The target was ribosome-binding factor A from Bacillota.

Target sequence: MNIERVNSELQKRITDILRNDINDPRMDSLGIITIMEVQASSDLDNCKVYISVYGGEAKGNDAIKILQSMSNYIRKLLFERMKIRKVPFLTFHLDNTLDYVSKISSLIDETNKNKK

Starting binder sequence: GAEAERARRTRELTALFFELLMEFRSLLKKYGAAVNDGDKAEAGKLMNQLKTVATQTVDVQRQLAALEQ

In silico complex, binder last:
């Protein structure tokens, strides 16, 4: 079993499900959802799904709670669509890439001020 | 119409935003490795690339926010 290929396929499938197959009005509050990384355990018991959300009214932990409440339904769809021995239980986590973008952006502002 | 144009623009900017985030994360991993290796020249080059992508990401984020109003 190649865990990197499993992670890549999980990322694709979960992305597609979140975009096309959830008919829950709470999805409207999430804005734009991106799956940044997927980390399945080698025994496929558990899978960490790291997400970024942008532009929605639900923030941080609230967005995670909404996604986590749908995890069993998402797992059911993955089972129907994927050709793997076992579909892991999903936990959703915030990705911090946007935090680092903001940090670097602040460094640019400080650098420009110091050059003048 | 105007609504169809706004929707098209949003889809384009959303795709660009995701690509920039993935590029930024990739560059950040390379930057961390260069720092760990003590390769100051490579770290500096990567920091410049990170700055460029960060500026692009913030700009796209701002444009997306403007379309939602």
């Amino acid at each position: 079993m190649n865990i990197e290929r499993v992670n890549s396929e999980l990322q694709k499938r979960i992305t597609d499900i979140l975009r096309n197959d959830i008919n829950d009005p709470r999805m409207d509050s999430l804005g734009i959802i991106t799956i940044m990384e997927v980390q399945a355990s080698s025994d496929l018991d558990n899978c960490k799904v790291y997400i970024s959300v942008y532009g929605g009214e639900a923030k941080g932990n609230d967005a995670i709670k909404i996604l986590q409440s749908m995890s069993n339904y998402i797992r059911k769809l993955l089972f129907e669509r994927m050709k793997i021995r076992k579909v892991p239980f999903l936990t959703f986590h915030l990705d911090n890439t946007l935090d680092y973008v903001s940090k670097i952006s602040s460094l640019i502002d400080e650098t420009n001020k110091n050059k003048k | 119409g105007a609504e169809a144009e706004r929707a098209r623009r949003t889809r384009e900017l959303t795709a660009l935003f995701f690509e920039l985030l993935m590029e930024f994360r990739s560059l950040l991993k390379k930057y961390g490795a260069a720092v760990n290796d003590g390769d100051k020249a490579e770290a500096g080059k990567l920091m410049n690339q990170l700055k460029t992508v960060a500026t692009q990401t913030v700009d796209v984020q701002r444009q997306l926010a403007a379309l939602e109003q």

All structures and effects on binding described here were predicted by computer, and none was measured.

The first candidate carried A41K, and its predicted bond with the target was about as strong as the starting design's. Position 41, on the binder's second helix, made no lasting contact as either alanine or lysine, so the new charge apparently had nothing to engage. The edit was not kept.

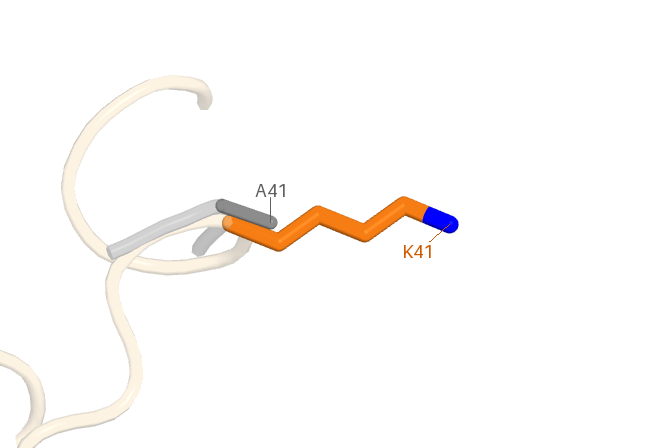
Close-up of A41K, with the old side chain gray and the new one orange; target residues, otherwise blue, are too distant to be drawn here. Throughout, dashed lines are the polar contacts of just the one model drawn; the description keeps to bonds found in a majority of the models.

The F24Y edit sharply decreased the binder's predicted affinity. Phe24, on the binder's first helix, had nestled against the target's Thr97, Tyr100, Val101 and Ile104, and with tyrosine there the complex could no longer be modelled with confidence. Tyrosine adds only a hydroxyl, which suggests that this largely hydrophobic patch lacked either room or a hydrogen-bonding partner for it.

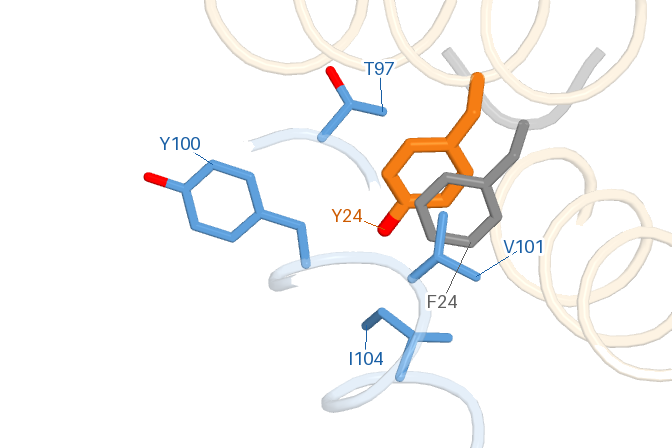
F24Y beside the target's Thr97, Tyr100, Val101 and Ile104.

R25N + L50S was a probable impairment. The binder's Arg25 had formed salt bridges with the target's Glu37 and Asp95, while lying against Met36 and hydrogen bonding to its backbone. The shorter, neutral asparagine reached only the target's Thr97, and the binder's Lys29 took up a bridge to Glu37. Binder position 50 grazed the target's Ile104 before and after. Losing the arginine's network seemed the likelier cause, though the edits were not separated.

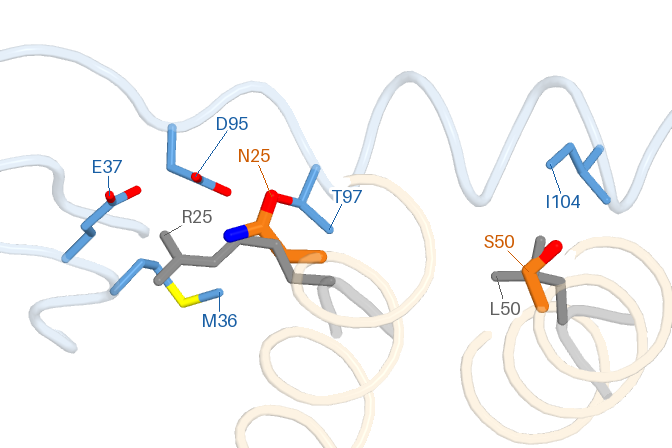
R25N + L50S with the target's Met36, Glu37, Asp95, Thr97 and Ile104.

In the F17V + A54W + V58S candidate, the modelled bond was far weaker than in the best design so far, still the starting one. The binder's Phe17 had rested on the target's Tyr54 and Leu98, its Ala54 on Ile104, and its Val58 lightly on Val101 and Ser105. No reliable placement survived. A lost ring, added bulk or added polarity could each have contributed.

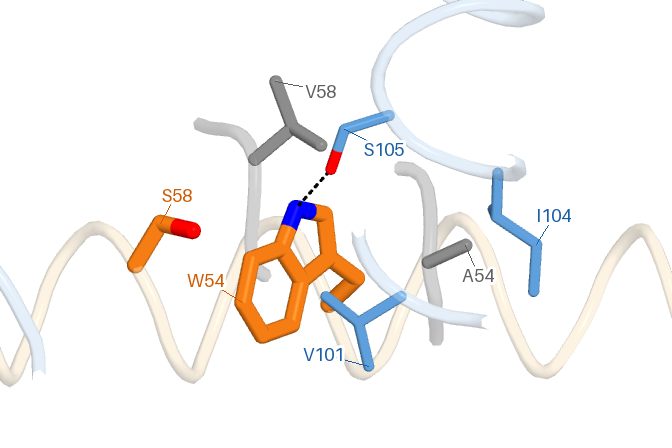
A54W + V58S near the target's Val101, Ile104 and Ser105.

F17L + F24W also cut the computed affinity severely. Both phenylalanines had been seated against the target, and without them the binding mode was uncertain. The replacements were hydrophobic too, hinting that shape mattered at one or both sites.

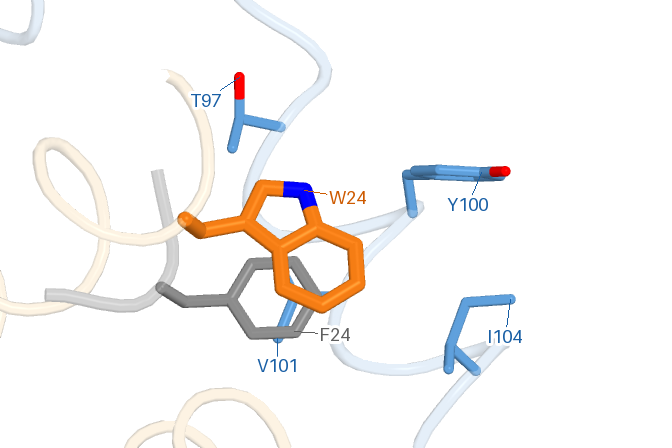
F24W with the target's Thr97, Tyr100, Val101 and Ile104.

For F24W + A54G, the prediction was a loss. The binder's Trp24 kept the same target neighbors as the phenylalanine, while its Gly54 gave up Ile104 and only brushed Val101. The whole binder shifted: its Phe18 gained the target's Ser52, Val53 and Tyr54, but its Leu28, Thr57 and Gln61 lost the target's Tyr100, Val101 and Tyr54, respectively. Tryptophan could thus be accommodated in this pairing, though seemingly at a cost to the surrounding fit.

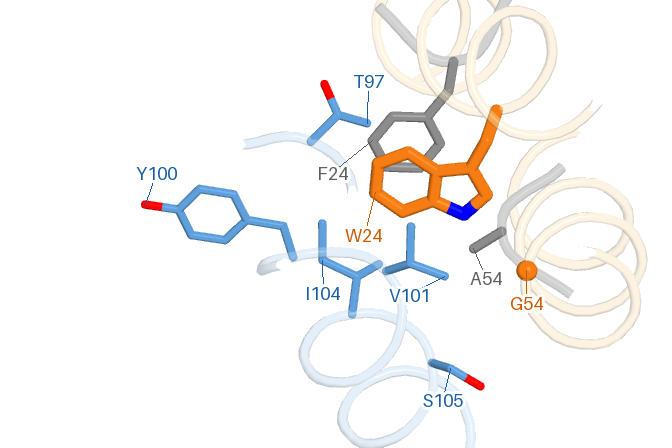
F24W + A54G among the target's Thr97, Tyr100, Val101, Ile104 and Ser105.

With A2P + M22F + L64N, the bond was predicted to be stronger, and this candidate became the best design so far. The binder's Met22 had touched the target's Met36, whereas the broader Phe22 covered both Met36 and Thr34 on that strand. Binder Leu64 had scarcely reached the target's Ile32, but Asn64 lay against the target's Tyr54 and hydrogen bonded to it. That tyrosine also gained the binder's Thr14 and Phe18 as neighbors and lost Gln61. Binder position 2 stayed clear of the target, so the benefit plausibly came from the other edits, in unknown shares.

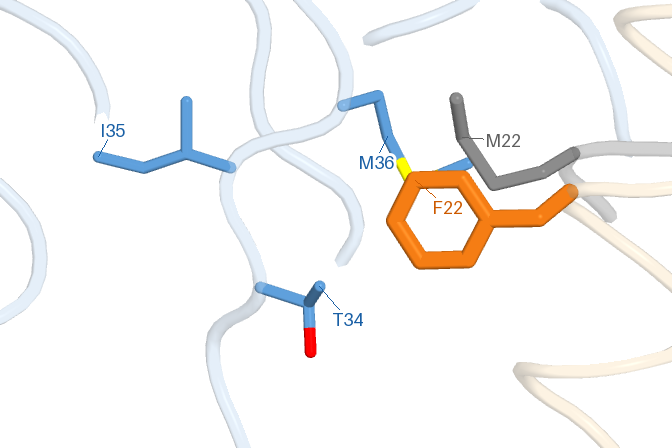
M22F beside the target's Thr34, Ile35 and Met36.

Adding T14I increased the predicted affinity again, giving a new best design so far. Threonine and isoleucine at this first-helix position both contacted the target's Ile32 and Tyr54. Exchanging a hydroxyl for more hydrocarbon probably suited those nonpolar surfaces. Elsewhere, the binder's Phe18 picked up the target's Ser52, and its Arg25 lost a contact with Thr97.

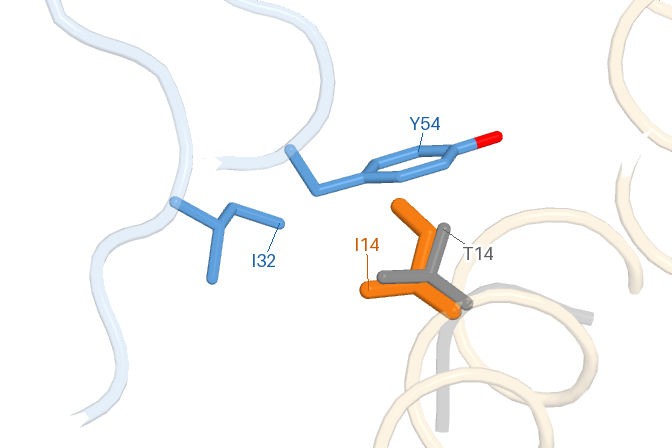
T14I against the target's Ile32 and Tyr54.

R25L + K29L came out as a probable major impairment. The binder's Arg25 had been bridging to the target's Glu37 and Asp95, and its Lys29 to Glu37. With leucines at both positions, no trustworthy complex emerged. Hydrocarbon cannot pair with carboxylates, and this time no lysine remained at position 29 to compensate.

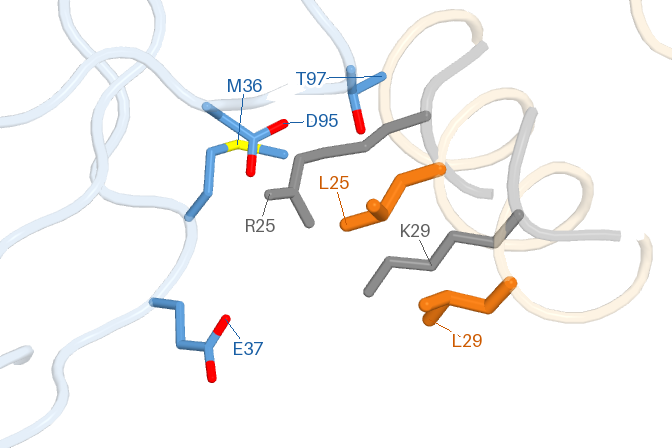
R25L + K29L near the target's Met36, Glu37, Asp95 and Thr97.

The F24L + G44A + N64L candidate had a weaker computed bond than the best design so far. The binder's Leu24 touched only the target's Thr97, surrendering Tyr100, Val101 and Ile104. Its Leu64 still met the target's Tyr54 but could not hydrogen bond, a role that passed to the binder's Glu68. Binder position 44 remained out of contact. An underfilled site at position 24 was a plausible explanation, although that edit was not isolated.

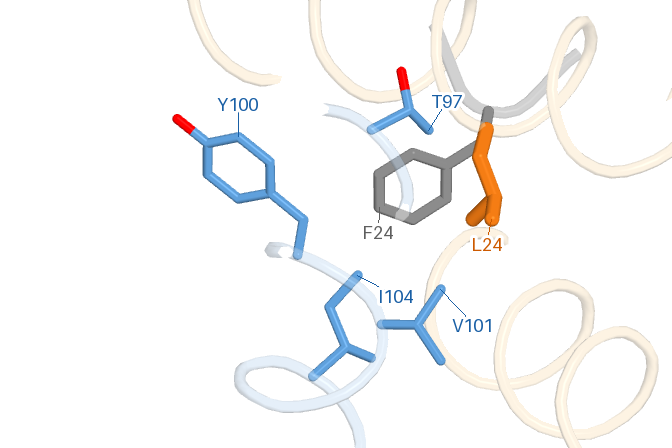
F24L with the target's Thr97, Tyr100, Val101 and Ile104.

On its own, A54L greatly lowered the expected affinity. The binder's Ala54 had sat against the target's Val101 and Ile104, and leucine left no dependable binding mode. Together with the earlier tryptophan candidate, this suggested that the helices approached too closely here for a large side chain.

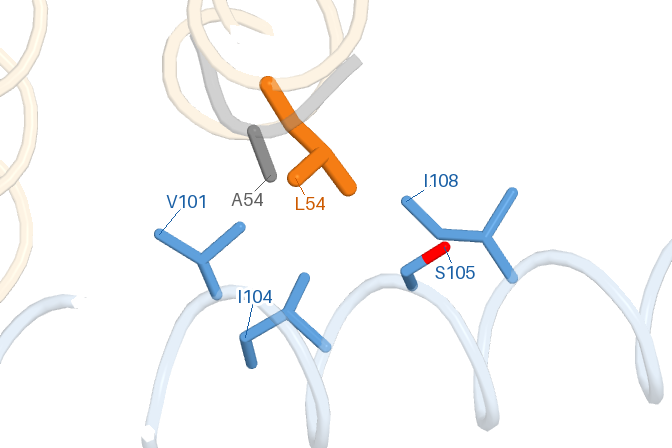
A54L facing the target's Val101, Ile104, Ser105 and Ile108.

R25P + K51L + E68Q was predicted to be a severe setback. The binder's Arg25 had supplied salt bridges, its Lys51 had lain along the target's Ile104 and Ile108, and its Glu68 had skimmed Tyr54. The new complex was too uncertain to interpret. Proline both removes the charge and tends to disrupt a helix, making it the natural suspect without clearing the other edits.

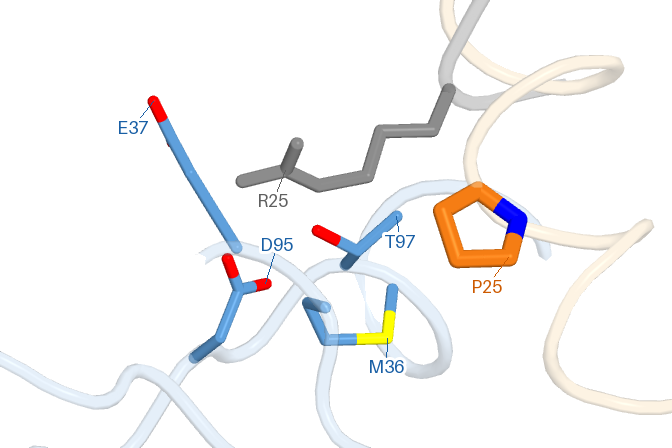
R25P near the target's Met36, Glu37, Asp95 and Thr97.

In the F17M + K29R + K51R candidate, the predicted bond was much weaker, conservative as the edits looked. The binder's Met17 kept the target's Tyr54 but lost Leu98, its Arg29 made no steady bridge to Glu37, and its Arg51 kept Ile108 but lost Ile104. The binder's Phe18 also came off the target's Ile32. These losses may have added up, and preserving charge had not preserved the contacts.

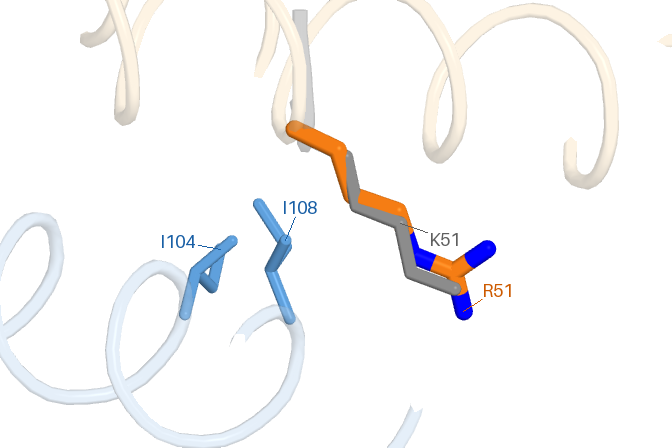
K51R beside the target's Ile104 and Ile108.

R6K + A41E left the computed affinity essentially unaltered and was not kept. Neither binder position engaged the target before or after. Position 41 had now tolerated either charge, as one would expect away from the interface.

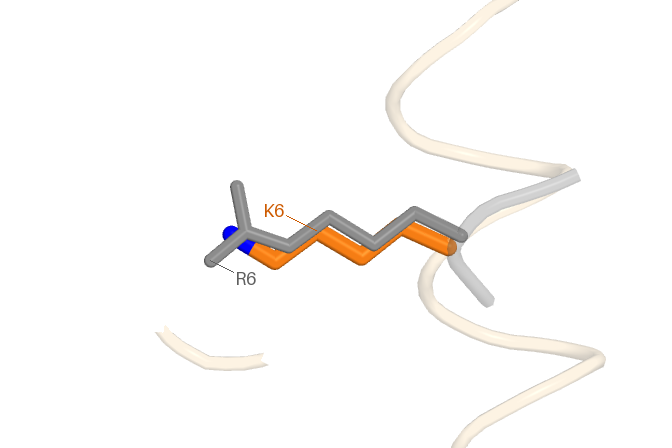
R6K, with no target residue near enough to be drawn.

F17Q by itself was a probable impairment. Where the binder's Phe17 had pressed against the target's Tyr54 and Leu98, glutamine only grazed the tyrosine. The binder's Asn64 also lost its hydrogen bond to Tyr54, and its Ala54 lost the target's Val101. Since valine, leucine and methionine at position 17 had also appeared in poorer candidates, the site seemed to prefer a broad aromatic face.

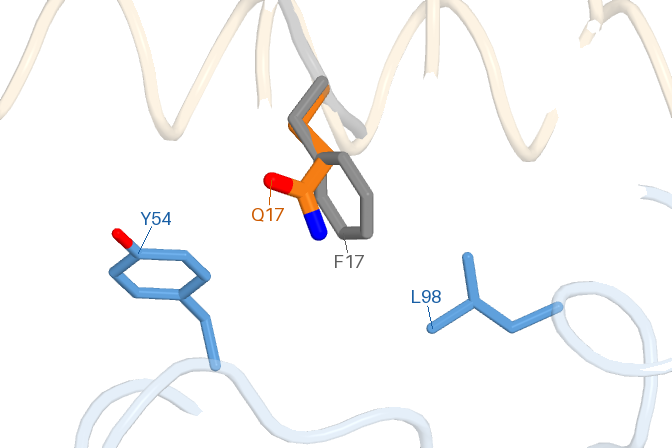
F17Q with the target's Tyr54 and Leu98.

With T55S + Q61A, the modelled bond was weaker than in the best design so far. The binder's Thr55 had just reached the target's Ile108, which serine did not. At binder position 61, a glancing contact with the target's Leu98 gave way to one with Tyr54, and the binder's Phe18 lost Ser52. Such small changes did not clearly explain the result.

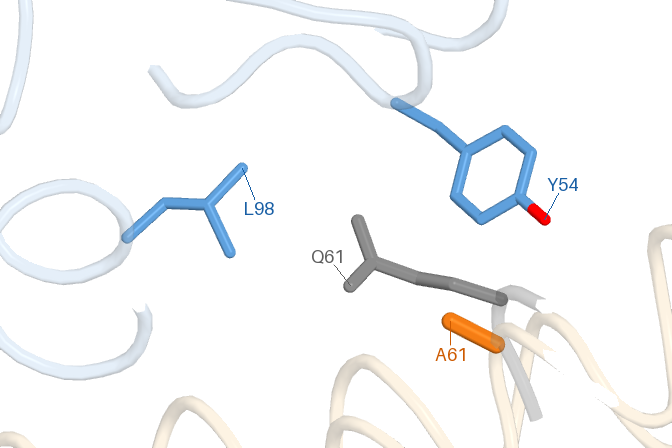
Q61A near the target's Tyr54 and Leu98.

F18Q + T57I increased the predicted affinity, and both edits were kept. The binder's Phe18 had spread across the target's Ile32, Thr34, Ser52 and Tyr54. Glutamine retained Ile32 and Thr34 and added hydrogen bonds to Thr34 and the backbone of Ile33, which a phenyl ring cannot supply. The binder's Ile57 met the target's Val101 as threonine had, presumably with a better hydrophobic match. Around the target's Tyr54, the binder's Gln61 regained contact, Ile14 lost it, and the Asn64 hydrogen bond disappeared. Either edit, or both, could have driven the gain.

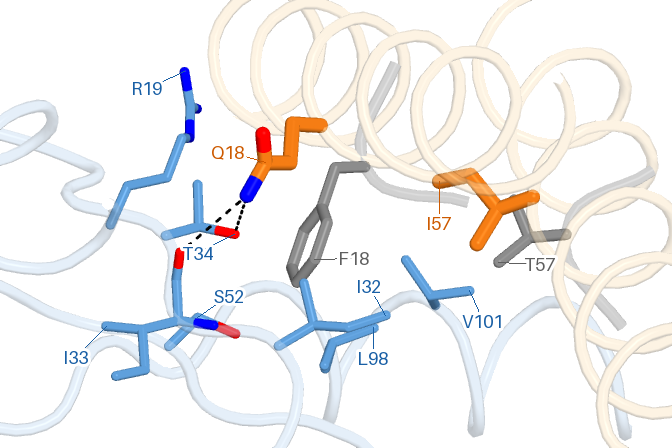
F18Q + T57I with nearby target residues, including Ile32, Ile33, Thr34, Ser52 and Val101.

That candidate was the best overall, carrying A2P + T14I + F18Q + M22F + T57I + L64N. Its interface was modelled with confidence, and it was predicted to bind far better than the starting design.

Final binder sequence: GPEAERARRTRELIALFQELLFEFRSLLKKYGAAVNDGDKAEAGKLMNQLKTVATQIVDVQRQNAALEQ

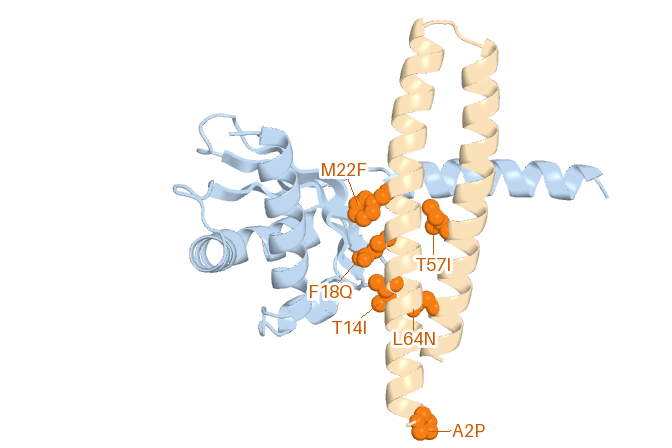
The whole final complex, with the target pale blue, the binder pale orange and the side chains that differ from the start as orange spheres.

Against the target's helix from Thr97 to Ile108, the predictions favored phenylalanine at binder position 24 and a small alanine at 54, flanked by Leu28, Lys51 and Ile57. Across the target's strands, they favored the binder's Ile14 on Ile32 and its Phe17 spanning Ile32, Tyr54 and nearby Leu98. The binder's Leu21 and Phe22 covered the target's Met36, and its Gln18 offered hydrogen bonds to Ile33 and Thr34, although the edits at 18, 22 and 57 were only tested alongside others. The target's Glu37 and Asp95 appeared to want positive charge, best supplied by the binder's Arg25 with Lys29 beside it. The predictions argued against bulk at binder position 54, replacing Phe17 or Phe24 even with similar residues, and neutralizing Arg25, while edits at positions 6 and 41 made little difference.